# Nanobody mutations at the surface of a HicB family antitoxin

The target is a type II toxin-antitoxin system HicB family antitoxin from Pseudomonadota, possibly one domain of the full protein. The binder is a nanobody, a single antibody domain that reaches its target mainly through three loops, CDR1 to CDR3. Residues are numbered sequentially along each chain.

Target sequence: MFDYPVTLTPDDGSVLVTFADVPEAITFGINEEDALSKAVDALETGLSFYVDAGKPLPLASQAATGQKTVRPSALELPRLNAYQALTEQGVK

Starting nanobody sequence: EVQLLESGGGLVQPGGSLRLSCAASGRTSSKMAIGWFRQAPGKGREFVATILWSGGITYYGDSVKGRFTISRDNSKNTAYLQMNSLRAEDTAVYYCAAEEPVISLVMFEDRVDYWGQGTQVTVSS

Predicted structure:
């Protein structure tokens, strides 16, 4: 599943967005609402690194109680699902 | 504008170490990332490492992970690339790069906003 836990950290008037499972995905928002909105693009960009490199996508960890999750857009999900299915057949 | 100036390149034996410096000047920001690319003869530029300016979060390319360490010095506006256990295939021109605002710790060459001039690293016996 592609619901990745997200960490939002206040950083000097902005909110830093990080993903424990996708260390490549990082960005900032001006507040929490903005940070969550930009987190979708950051997640998609981070996952594209794996697709471009032909690597298995990182597995999403289970979110802690109260922790928010972010998923790729409805436009990107089918491509990511298909990619994961193909690469997981080769990964045991 | 941000200007980047590399230093520290040179000739080193296999297994040796070298530290590159990238001095940043101009309007730096907490949302910036500084990184390194390298270009071996006859090849395209390869991503090496990135550090986030504000929080010090780092990321490494697979070919250098465990051997190279990127760091920064807040007081000098300078990023460093410590290169250990050098191999012949590490021979390249190393370019400092900056992206602002950051969207990925794996920098994509076409999204780099500022480049340094490059510094030659040669690993040879």
């Amino acid at each position: 599943m592609f619901d990745y836990p997200v960490t939002l950290t206040p950083d000097d008037g902005s909110v830093l967005v990080t993903f424990a499972d996708v260390p490549e995905a990082i960005t900032f928002g001006i507040n929490e609402e903005d940070a969550l909105s930009k987190a979708v693009d950051a997640l998609e960009t981070g996952l594209s690194f794996y697709v471009d490199a032909g690597k298995p996508l990182p597995l999403a960890s289970q979110a802690a109680t109260g922790q928010k999750t972010v998923r790729p857009s409805a436009l990107e999900l089918p491509r990511l699902n298909a990619y994961q299915a193909l690469t997981e057949q080769g990964v045991k | 504008e941000v200007q980047l100036l590399e230093s520290g390149g040179g000739l080193v034996q296999p297994g040796g170490s070298l530290r590159l410096s990238c001095a940043a000047s101009g309007r730096t920001s907490s949302k910036m990332a500084i990184g390194w690319f390298r270009q071996a003869p006859g090849k395209g530029r390869e991503f090496v490492a990135t550090i986030l300016w504000s929080g010090g979060i780092t990321y490494y390319g697979d070919s250098v992970k465990g051997r190279f360490t990127i760091s920064r010095d807040n007081s000098k506006n300078t990023a460093y690339l410590q290169m250990n256990s050098l191999r012949a295939e590490d021979t390249a021109v190393y370019y400092c790069a900056a992206e602002e605002p950051v969207i990925s710790l794996v920098m994509f060459e076409d999204r780099v906003d500022y480049w340094g001039q490059g510094t030659q690293v040669t690993v040879s016996s």

The target site combines strands, loops and a helix. Its strands supply Thr9, Pro10, Asp11, Ser14, Leu16, Thr27 and Phe28; its loops supply Pro23, Glu24, Ala25, Ile26 and Lys55; its helices supply Asp41, Ala42, Thr45, Ser48 and Phe49. Greasy patches therefore lie close to acidic residues.

Structures and outcomes alike are computed, not measured: each effect comes from comparing how favorably a predictive model rates the modelled interfaces. The starting nanobody has no reliably predicted placement on the target, so its own contacts cannot be described.

## Valine 106 to glutamate

Position 106 lies in the binder's CDR3. With the starting placement unsettled, no contact can be assigned to Val106, a mid-sized greasy residue. The mutation introduces a negative charge.

Valine 106 to glutamate — predicted call: worse. The starting design remains the current lead. Glu106 has no dependable contacts either, so the structure does not explain the drop.

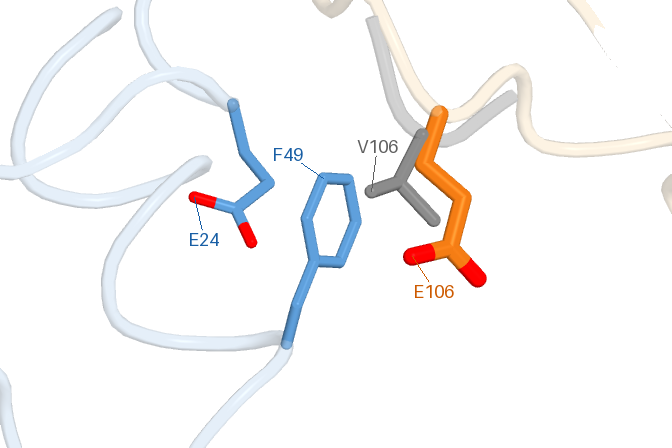
Close-up of valine 106 to glutamate, with the old side chain gray, the new one orange and target residues Glu24 and Phe49 blue. In every panel, a dashed line is a polar contact in that particular model; the description keeps to bonds found in a majority of the models.

## Leucine 52 to glycine, valine 102 to serine, valine 106 to methionine

This design changes CDR2 at position 52 and CDR3 at positions 102 and 106. None of the old residues has an assignable contact. Two greasy side chains are trimmed or made polar, while Met106 stays greasy but becomes longer and more flexible.

Basically, the trio is predicted to push binding downward, and the current lead stays. The new residues have no definable contacts, so neither the cause nor the share of each mutation can be read from the model.

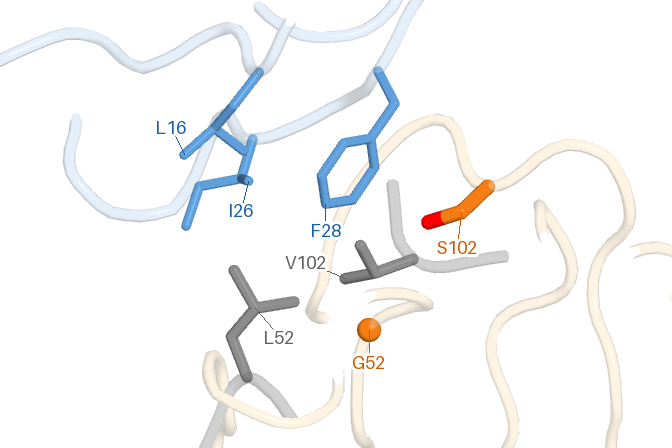
Close-up of valine 102 to serine and leucine 52 to glycine, with target residues Leu16, Ile26 and Phe28 drawn.

## Valine 106 to arginine

The same CDR3 position now receives a long, positively charged side chain in place of valine, whose contacts are still undefined.

Valine 106 to arginine, when placed in the current lead, is predicted to shift binding favorably toward the target, and it is carried forward. The nanobody now has a defined modelled placement, with Arg106 packed against the target's Glu24 and Phe49. Attraction between arginine's positive charge and Glu24 is a likely contributor; it also fits the poorer result with glutamate here.

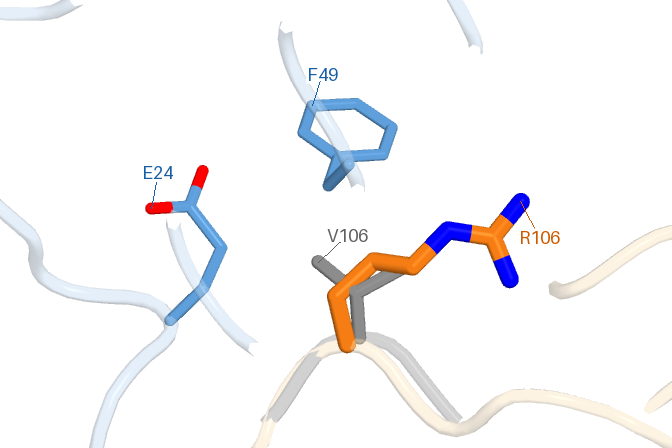
Close-up of valine 106 to arginine, with target residues Glu24 and Phe49 drawn.

## Isoleucine 57 to alanine, valine 102 to methionine, arginine 106 to tyrosine

In the current lead, Ile57 of CDR2 makes only light contact with the target's Leu16, Thr18 and Ile26. Val102 packs on Ile26 and Phe28, and its backbone hydrogen-bonds to Thr27. Arg106 rests on Glu24 and Phe49.

In this binder, the three mutations together are predicted to reduce binding severely, and the lead is unchanged. The defined placement disappears. Losing the charge at 106 may contribute, but the three effects cannot be separated.

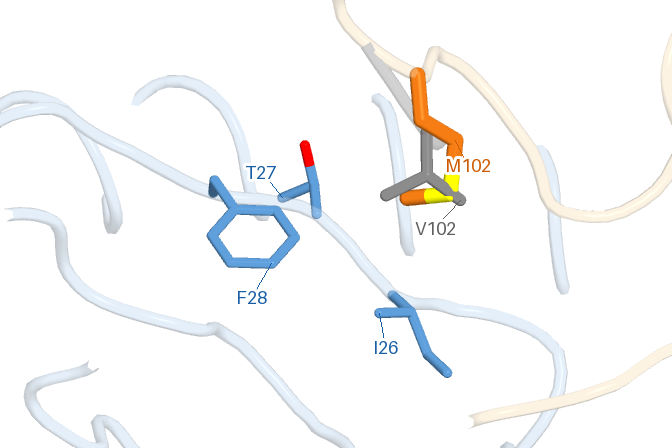
Close-up of valine 102 to methionine, with target residues Ile26, Thr27 and Phe28 drawn.

## Tyrosine 59 to asparagine

Tyr59, in CDR2, both packs on the target's Glu24 and hydrogen-bonds to it. Asparagine is polar too, but smaller and without an aromatic ring.

When tyrosine 59 to asparagine is modelled, the complex is predicted to be strongly destabilized; the lead keeps Tyr59. No reliable contact remains for Asn59. The smaller side chain probably cannot replace the tyrosine's combination of bulk and hydroxyl.

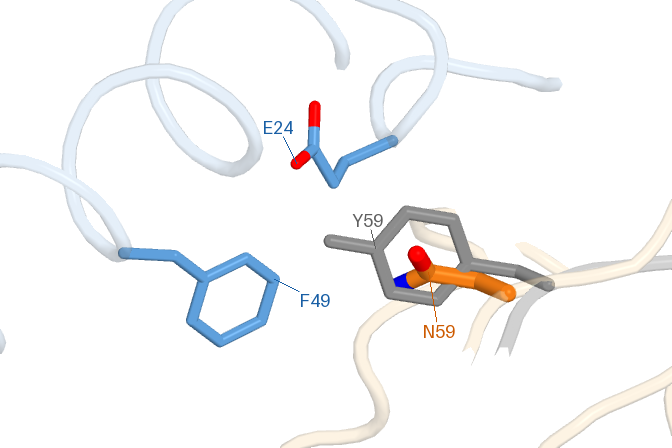
Close-up of tyrosine 59 to asparagine, with target residues Glu24 and Phe49 drawn.

## Glycine 55 to arginine

Gly55, at CDR2, has no side chain beyond a hydrogen and no lasting contact with the target. Arginine adds length and positive charge.

Glycine 55 to arginine — predicted call: better. It joins the current lead. Arg55 forms a salt bridge with the target's Asp11, hydrogen-bonds to the backbone of Pro10 and packs on Leu16. Elsewhere, the binder's Arg111 gains a hydrogen bond to Thr45, while Ser54 loses one to Asp11. Opposite charges at Arg55 and Asp11 offer a plausible reason for the gain.

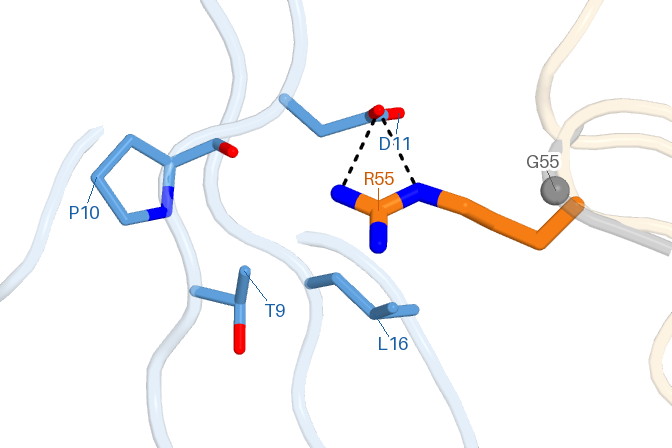
Close-up of glycine 55 to arginine, with target residues Thr9, Pro10, Asp11 and Leu16 drawn.

## Tyrosine 59 to phenylalanine

Tyr59 still packs on and hydrogen-bonds to the target's Glu24. Phenylalanine keeps the ring but removes the hydroxyl.

Basically, tyrosine 59 to phenylalanine is predicted to push binding downward, so Tyr59 stays in the lead. Phe59 retains the packing on Glu24 but not the hydrogen bond, whose loss is the likely cost.

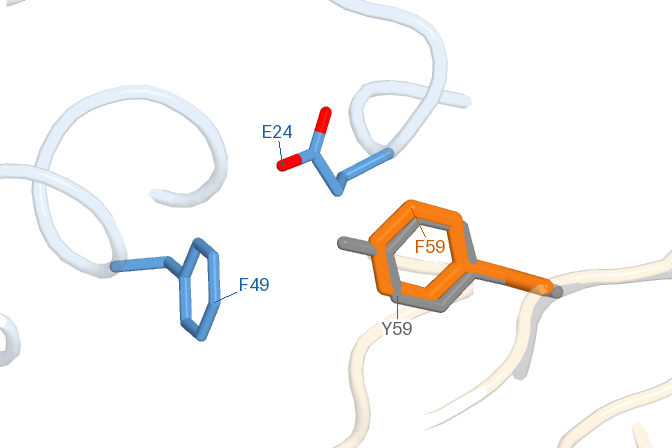
Close-up of tyrosine 59 to phenylalanine, with target residues Glu24 and Phe49 drawn.

## Leucine 52 to valine, tyrosine 59 to phenylalanine, serine 104 to alanine

Leu52 packs on the target's Phe28, and Tyr59 both packs on and hydrogen-bonds to Glu24. Ser104, in CDR3, uses its side chain to hydrogen-bond to the backbone of Glu24.

These mutations, when placed in the current lead, are predicted to shift binding unfavorably, and none is kept. Val52 makes only slight contact with Ile26 and Phe28, Phe59 keeps its packing alone, and Ala104 packs on Thr45. Leu105 gains packing on Glu24 and Arg111 a salt bridge with Asp41, but Arg55 loses its bond to Pro10 and Arg106 its packing on Glu24. The lost hydroxyl at 59 probably contributes, as it was unfavorable alone; the other two shares are unresolved.

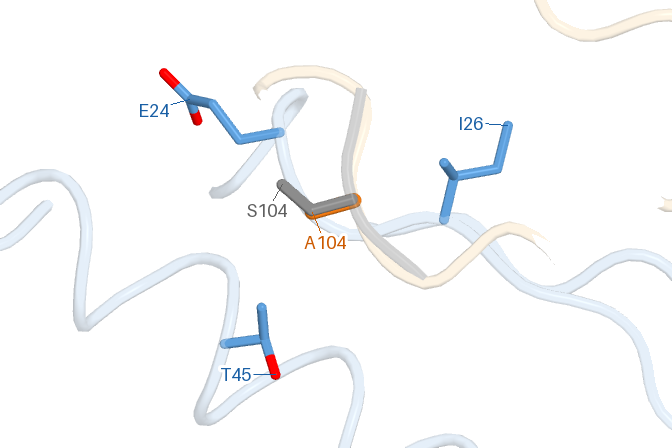
Close-up of serine 104 to alanine, with target residues Glu24, Ile26 and Thr45 drawn.

## Valine 102 to isoleucine

Val102 packs on the target's Ile26 and Phe28 while its backbone bonds to Thr27. Isoleucine is one carbon larger and equally greasy.

In this binder, valine 102 to isoleucine is predicted to boost binding, and Ile102 enters the lead. It keeps all of valine's contacts, although Arg111 loses its hydrogen bond to Thr45. A little more greasy surface against Ile26 and Phe28 may explain the gain, but the contact pattern alone does not show it.

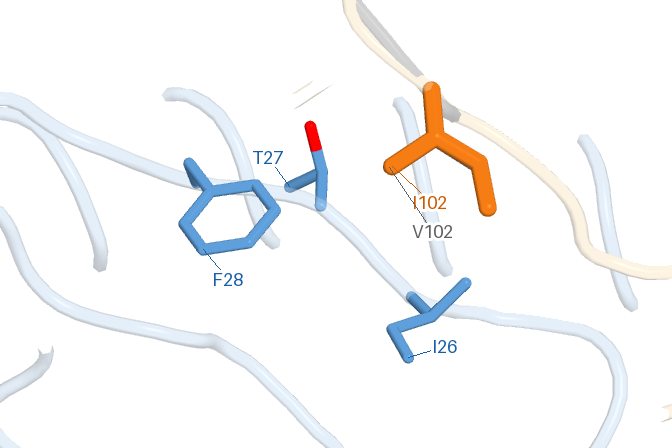
Close-up of valine 102 to isoleucine, with target residues Ile26, Thr27 and Phe28 drawn.

## Leucine 52 to phenylalanine, tyrosine 59 to phenylalanine, leucine 105 to phenylalanine

Leu52 packs on the target's Phe28, and Tyr59 packs on and hydrogen-bonds to Glu24. Leu105, in CDR3, packs on Ile26 and shares a backbone-to-backbone hydrogen bond with Glu24.

When the three phenylalanines are modelled, the complex is predicted to be strongly destabilized, and the lead is retained. All three positions lose their defined contacts. Removing the hydroxyl at 59 was less damaging alone, so added bulk at 52, 105 or both may matter; the model does not say which.

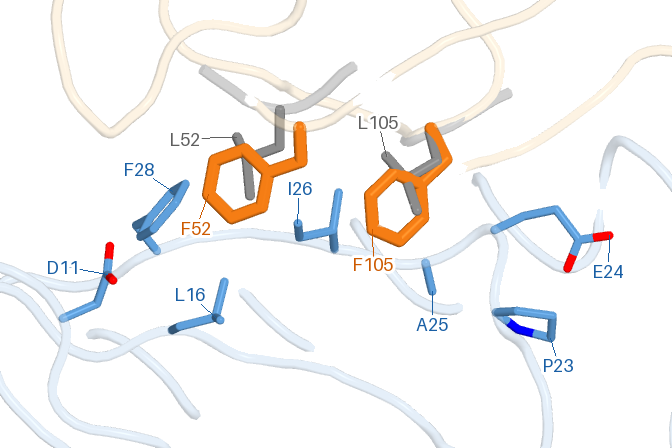
Close-up of leucine 105 to phenylalanine and leucine 52 to phenylalanine, with target residues Asp11, Leu16, Pro23, Glu24, Ala25, Ile26 and Phe28 drawn.

## Serine 104 to glycine

Ser104's side chain hydrogen-bonds to the backbone of the target's Glu24. Glycine has no side chain to do this.

Serine 104 to glycine — predicted call: far worse. Ser104 remains in the lead. The modelled placement is no longer dependable, and the missing hydroxyl is a likely part of the reason.

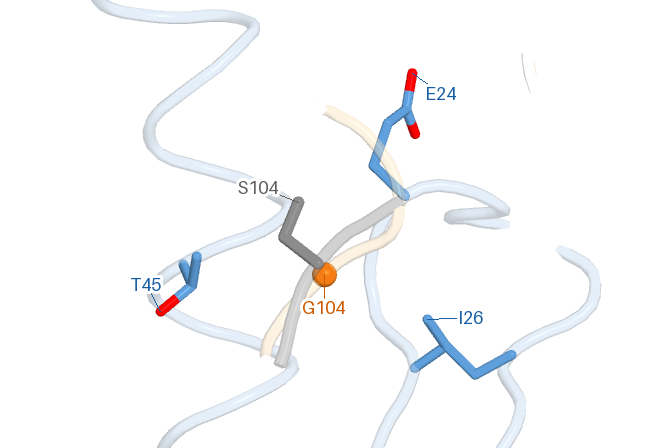
Close-up of serine 104 to glycine, with target residues Glu24, Ile26 and Thr45 drawn.

## Phenylalanine 108 to glutamate

Phe108, in CDR3, packs on the target's Thr45 and Phe49. Glutamate exchanges its aromatic ring for a negative charge.

Basically, phenylalanine 108 to glutamate is predicted to push binding downward, and Phe108 is retained. Glu108 still packs on Phe49 but no longer on Thr45. Ser54 gains a hydrogen bond to Asp11 and Ser104 packs on Phe49, without rescuing the design. A charged group is probably a poorer partner for Phe49 than an aromatic one.

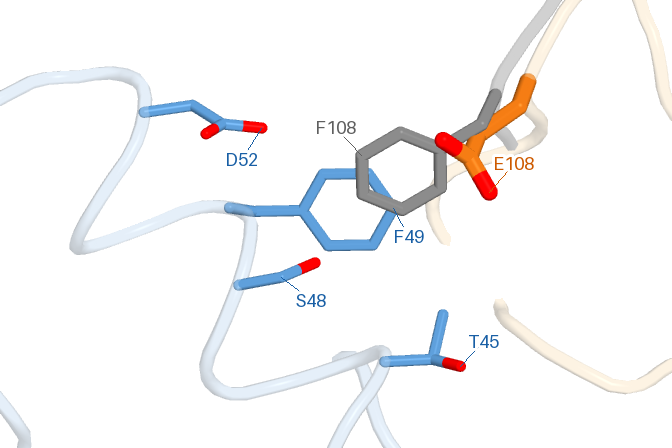
Close-up of phenylalanine 108 to glutamate, with target residues Thr45, Ser48, Phe49 and Asp52 drawn.

## Isoleucine 102 to phenylalanine

Ile102 packs on the target's Ile26 and Phe28, with its backbone bonded to Thr27. Phenylalanine remains greasy but is bulkier and flat.

Isoleucine 102 to phenylalanine, when placed in the current lead, is predicted to shift binding strongly and unfavorably, so Ile102 stays. No trustworthy contacts remain. The ring may simply be too large for this spot.

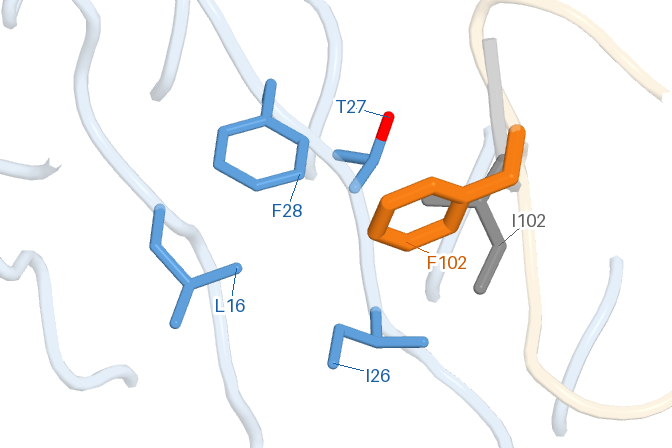
Close-up of isoleucine 102 to phenylalanine, with target residues Leu16, Ile26, Thr27 and Phe28 drawn.

## Tyrosine 59 to histidine

Tyr59 packs on the target's Glu24 and hydrogen-bonds to it. Histidine is also aromatic and polar, but smaller.

In this binder, tyrosine 59 to histidine is predicted to reduce binding, and the lead is unchanged. His59 packs on Glu24 without the hydrogen bond, a loss that probably accounts for some of the decline.

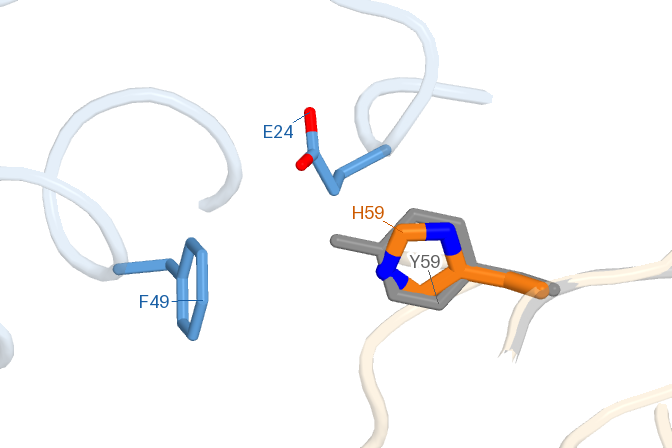
Close-up of tyrosine 59 to histidine, with target residues Glu24 and Phe49 drawn.

## Lysine 31 to tryptophan, isoleucine 103 to tryptophan, serine 104 to valine

Lys31, in CDR1, hydrogen-bonds to the target's Ser14 and packs on Phe28. Ile103, in CDR3, packs on Asp41 and Ala42, and Ser104 hydrogen-bonds to the backbone of Glu24.

When these mutations are modelled, the complex is predicted to be strongly destabilized, and none is carried forward. All three sites lose their defined contacts. Valine cannot replace the serine's hydrogen bond, a plausible contributor, but the tryptophans' shares are unknown.

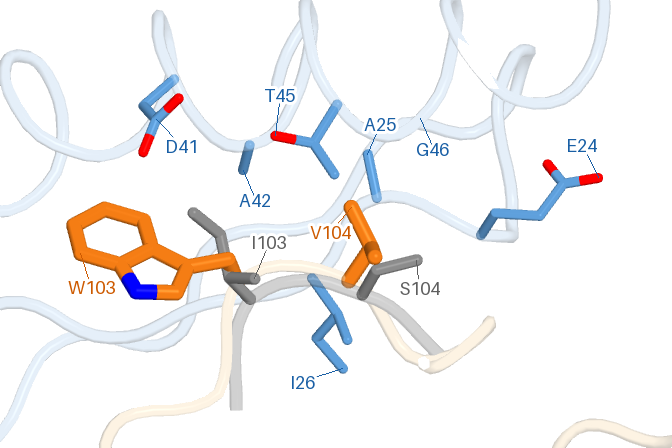
Close-up of isoleucine 103 to tryptophan and serine 104 to valine, with target residues Glu24, Ala25, Ile26, Asp41, Ala42, Thr45 and Gly46 drawn.

## Tryptophan 53 to leucine, serine 54 to glycine, isoleucine 57 to tyrosine

All three positions are in CDR2. Trp53 has no lasting target contact, Ser54 lightly touches Asp11 and Phe28, and Ile57 lightly touches Ile26.

Tryptophan 53 to leucine, serine 54 to glycine and isoleucine 57 to tyrosine — predicted call: better. All three enter the current lead. Tyr57 packs on the target's Ile26, and Arg111 regains its hydrogen bond to Thr45; Leu53 and Gly54 make no lasting contact. Tyr57's larger surface may help, but the gain belongs to the group.

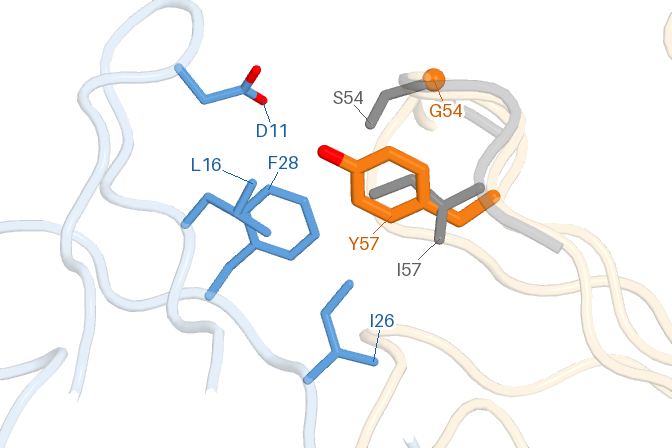
Close-up of isoleucine 57 to tyrosine and serine 54 to glycine, with target residues Asp11, Leu16, Ile26 and Phe28 drawn.

## Leucine 52 to valine, arginine 55 to glutamate, isoleucine 103 to arginine

Leu52 packs on the target's Phe28, Arg55 forms a salt bridge with Asp11, and Ile103 packs on Asp41, Ala42 and Thr45.

Basically, this trio is predicted to push binding sharply downward, and the lead stands. Glu55 packs on Leu16 but sets a negative charge near Asp11. Val52 only grazes Ile26, and Arg103 only grazes Ile26, Thr27 and Ala42, while Tyr57 gains packing on Thr18. Repulsion between Glu55 and Asp11 is a likely contributor, though not an isolated one.

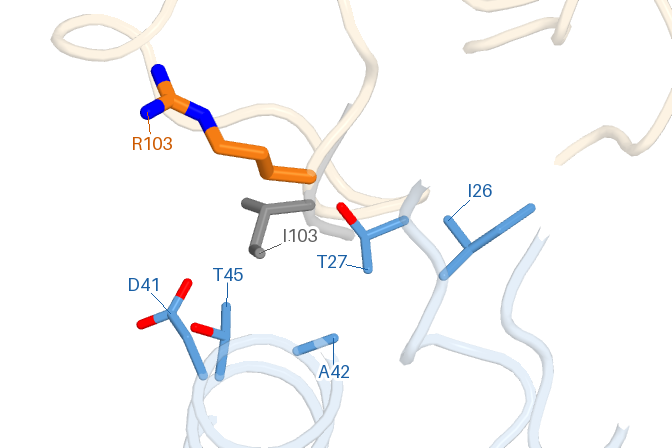
Close-up of isoleucine 103 to arginine, with target residues Ile26, Thr27, Asp41, Ala42 and Thr45 drawn.

## The best design and what this target wants

The best design carries Arg55, Arg106, Ile102, Leu53, Gly54 and Tyr57. It is predicted to be far better than the start, with a well-defined modelled interface.

Final nanobody sequence: EVQLLESGGGLVQPGGSLRLSCAASGRTSSKMAIGWFRQAPGKGREFVATILLGRGYTYYGDSVKGRFTISRDNSKNTAYLQMNSLRAEDTAVYYCAAEEPIISLRMFEDRVDYWGQGTQVTVSS

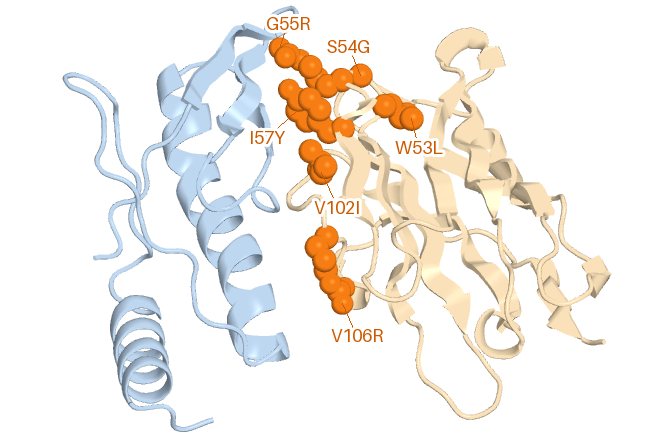
The whole final complex, with the target pale blue, the binder pale orange and the side chains that differ from the start shown as orange spheres.

The predictions favor matching charge to the target's acidic residues. Position 106 wants arginine beside Glu24 and Phe49; glutamate there is unfavorable. Position 55 wants arginine facing Asp11, while glutamate fared badly only within a group. Arg111 with Asp41, and Asp62 with the target's Lys55, add salt bridges, but neither binder residue was varied.

Around Glu24, position 59 wants tyrosine: asparagine, phenylalanine and histidine all lose ground. Position 104 wants serine's small hydroxyl; glycine is far worse, and alanine and valine appear only in unfavorable groups.

Against Ile26 and Phe28, position 102 favors a compact, branched, greasy side chain, with isoleucine ahead of valine and phenylalanine to be avoided. Leu52 and Leu105 suit the same greasy area, and Ile103 covers Asp41, Ala42 and Thr45, but their replacements were tried only in groups. The same doubt applies to Lys31, near Ser14 and Phe28, and to the benefit of Tyr57. Phe108 suits Thr45 and Phe49 better than glutamate does.

In short, the predictions favor arginines facing the acids, compact greasy residues on Ile26 and Phe28, and intact hydroxyls around Glu24. They disfavor negative charge at 106 and 108, and a bulky ring at 102.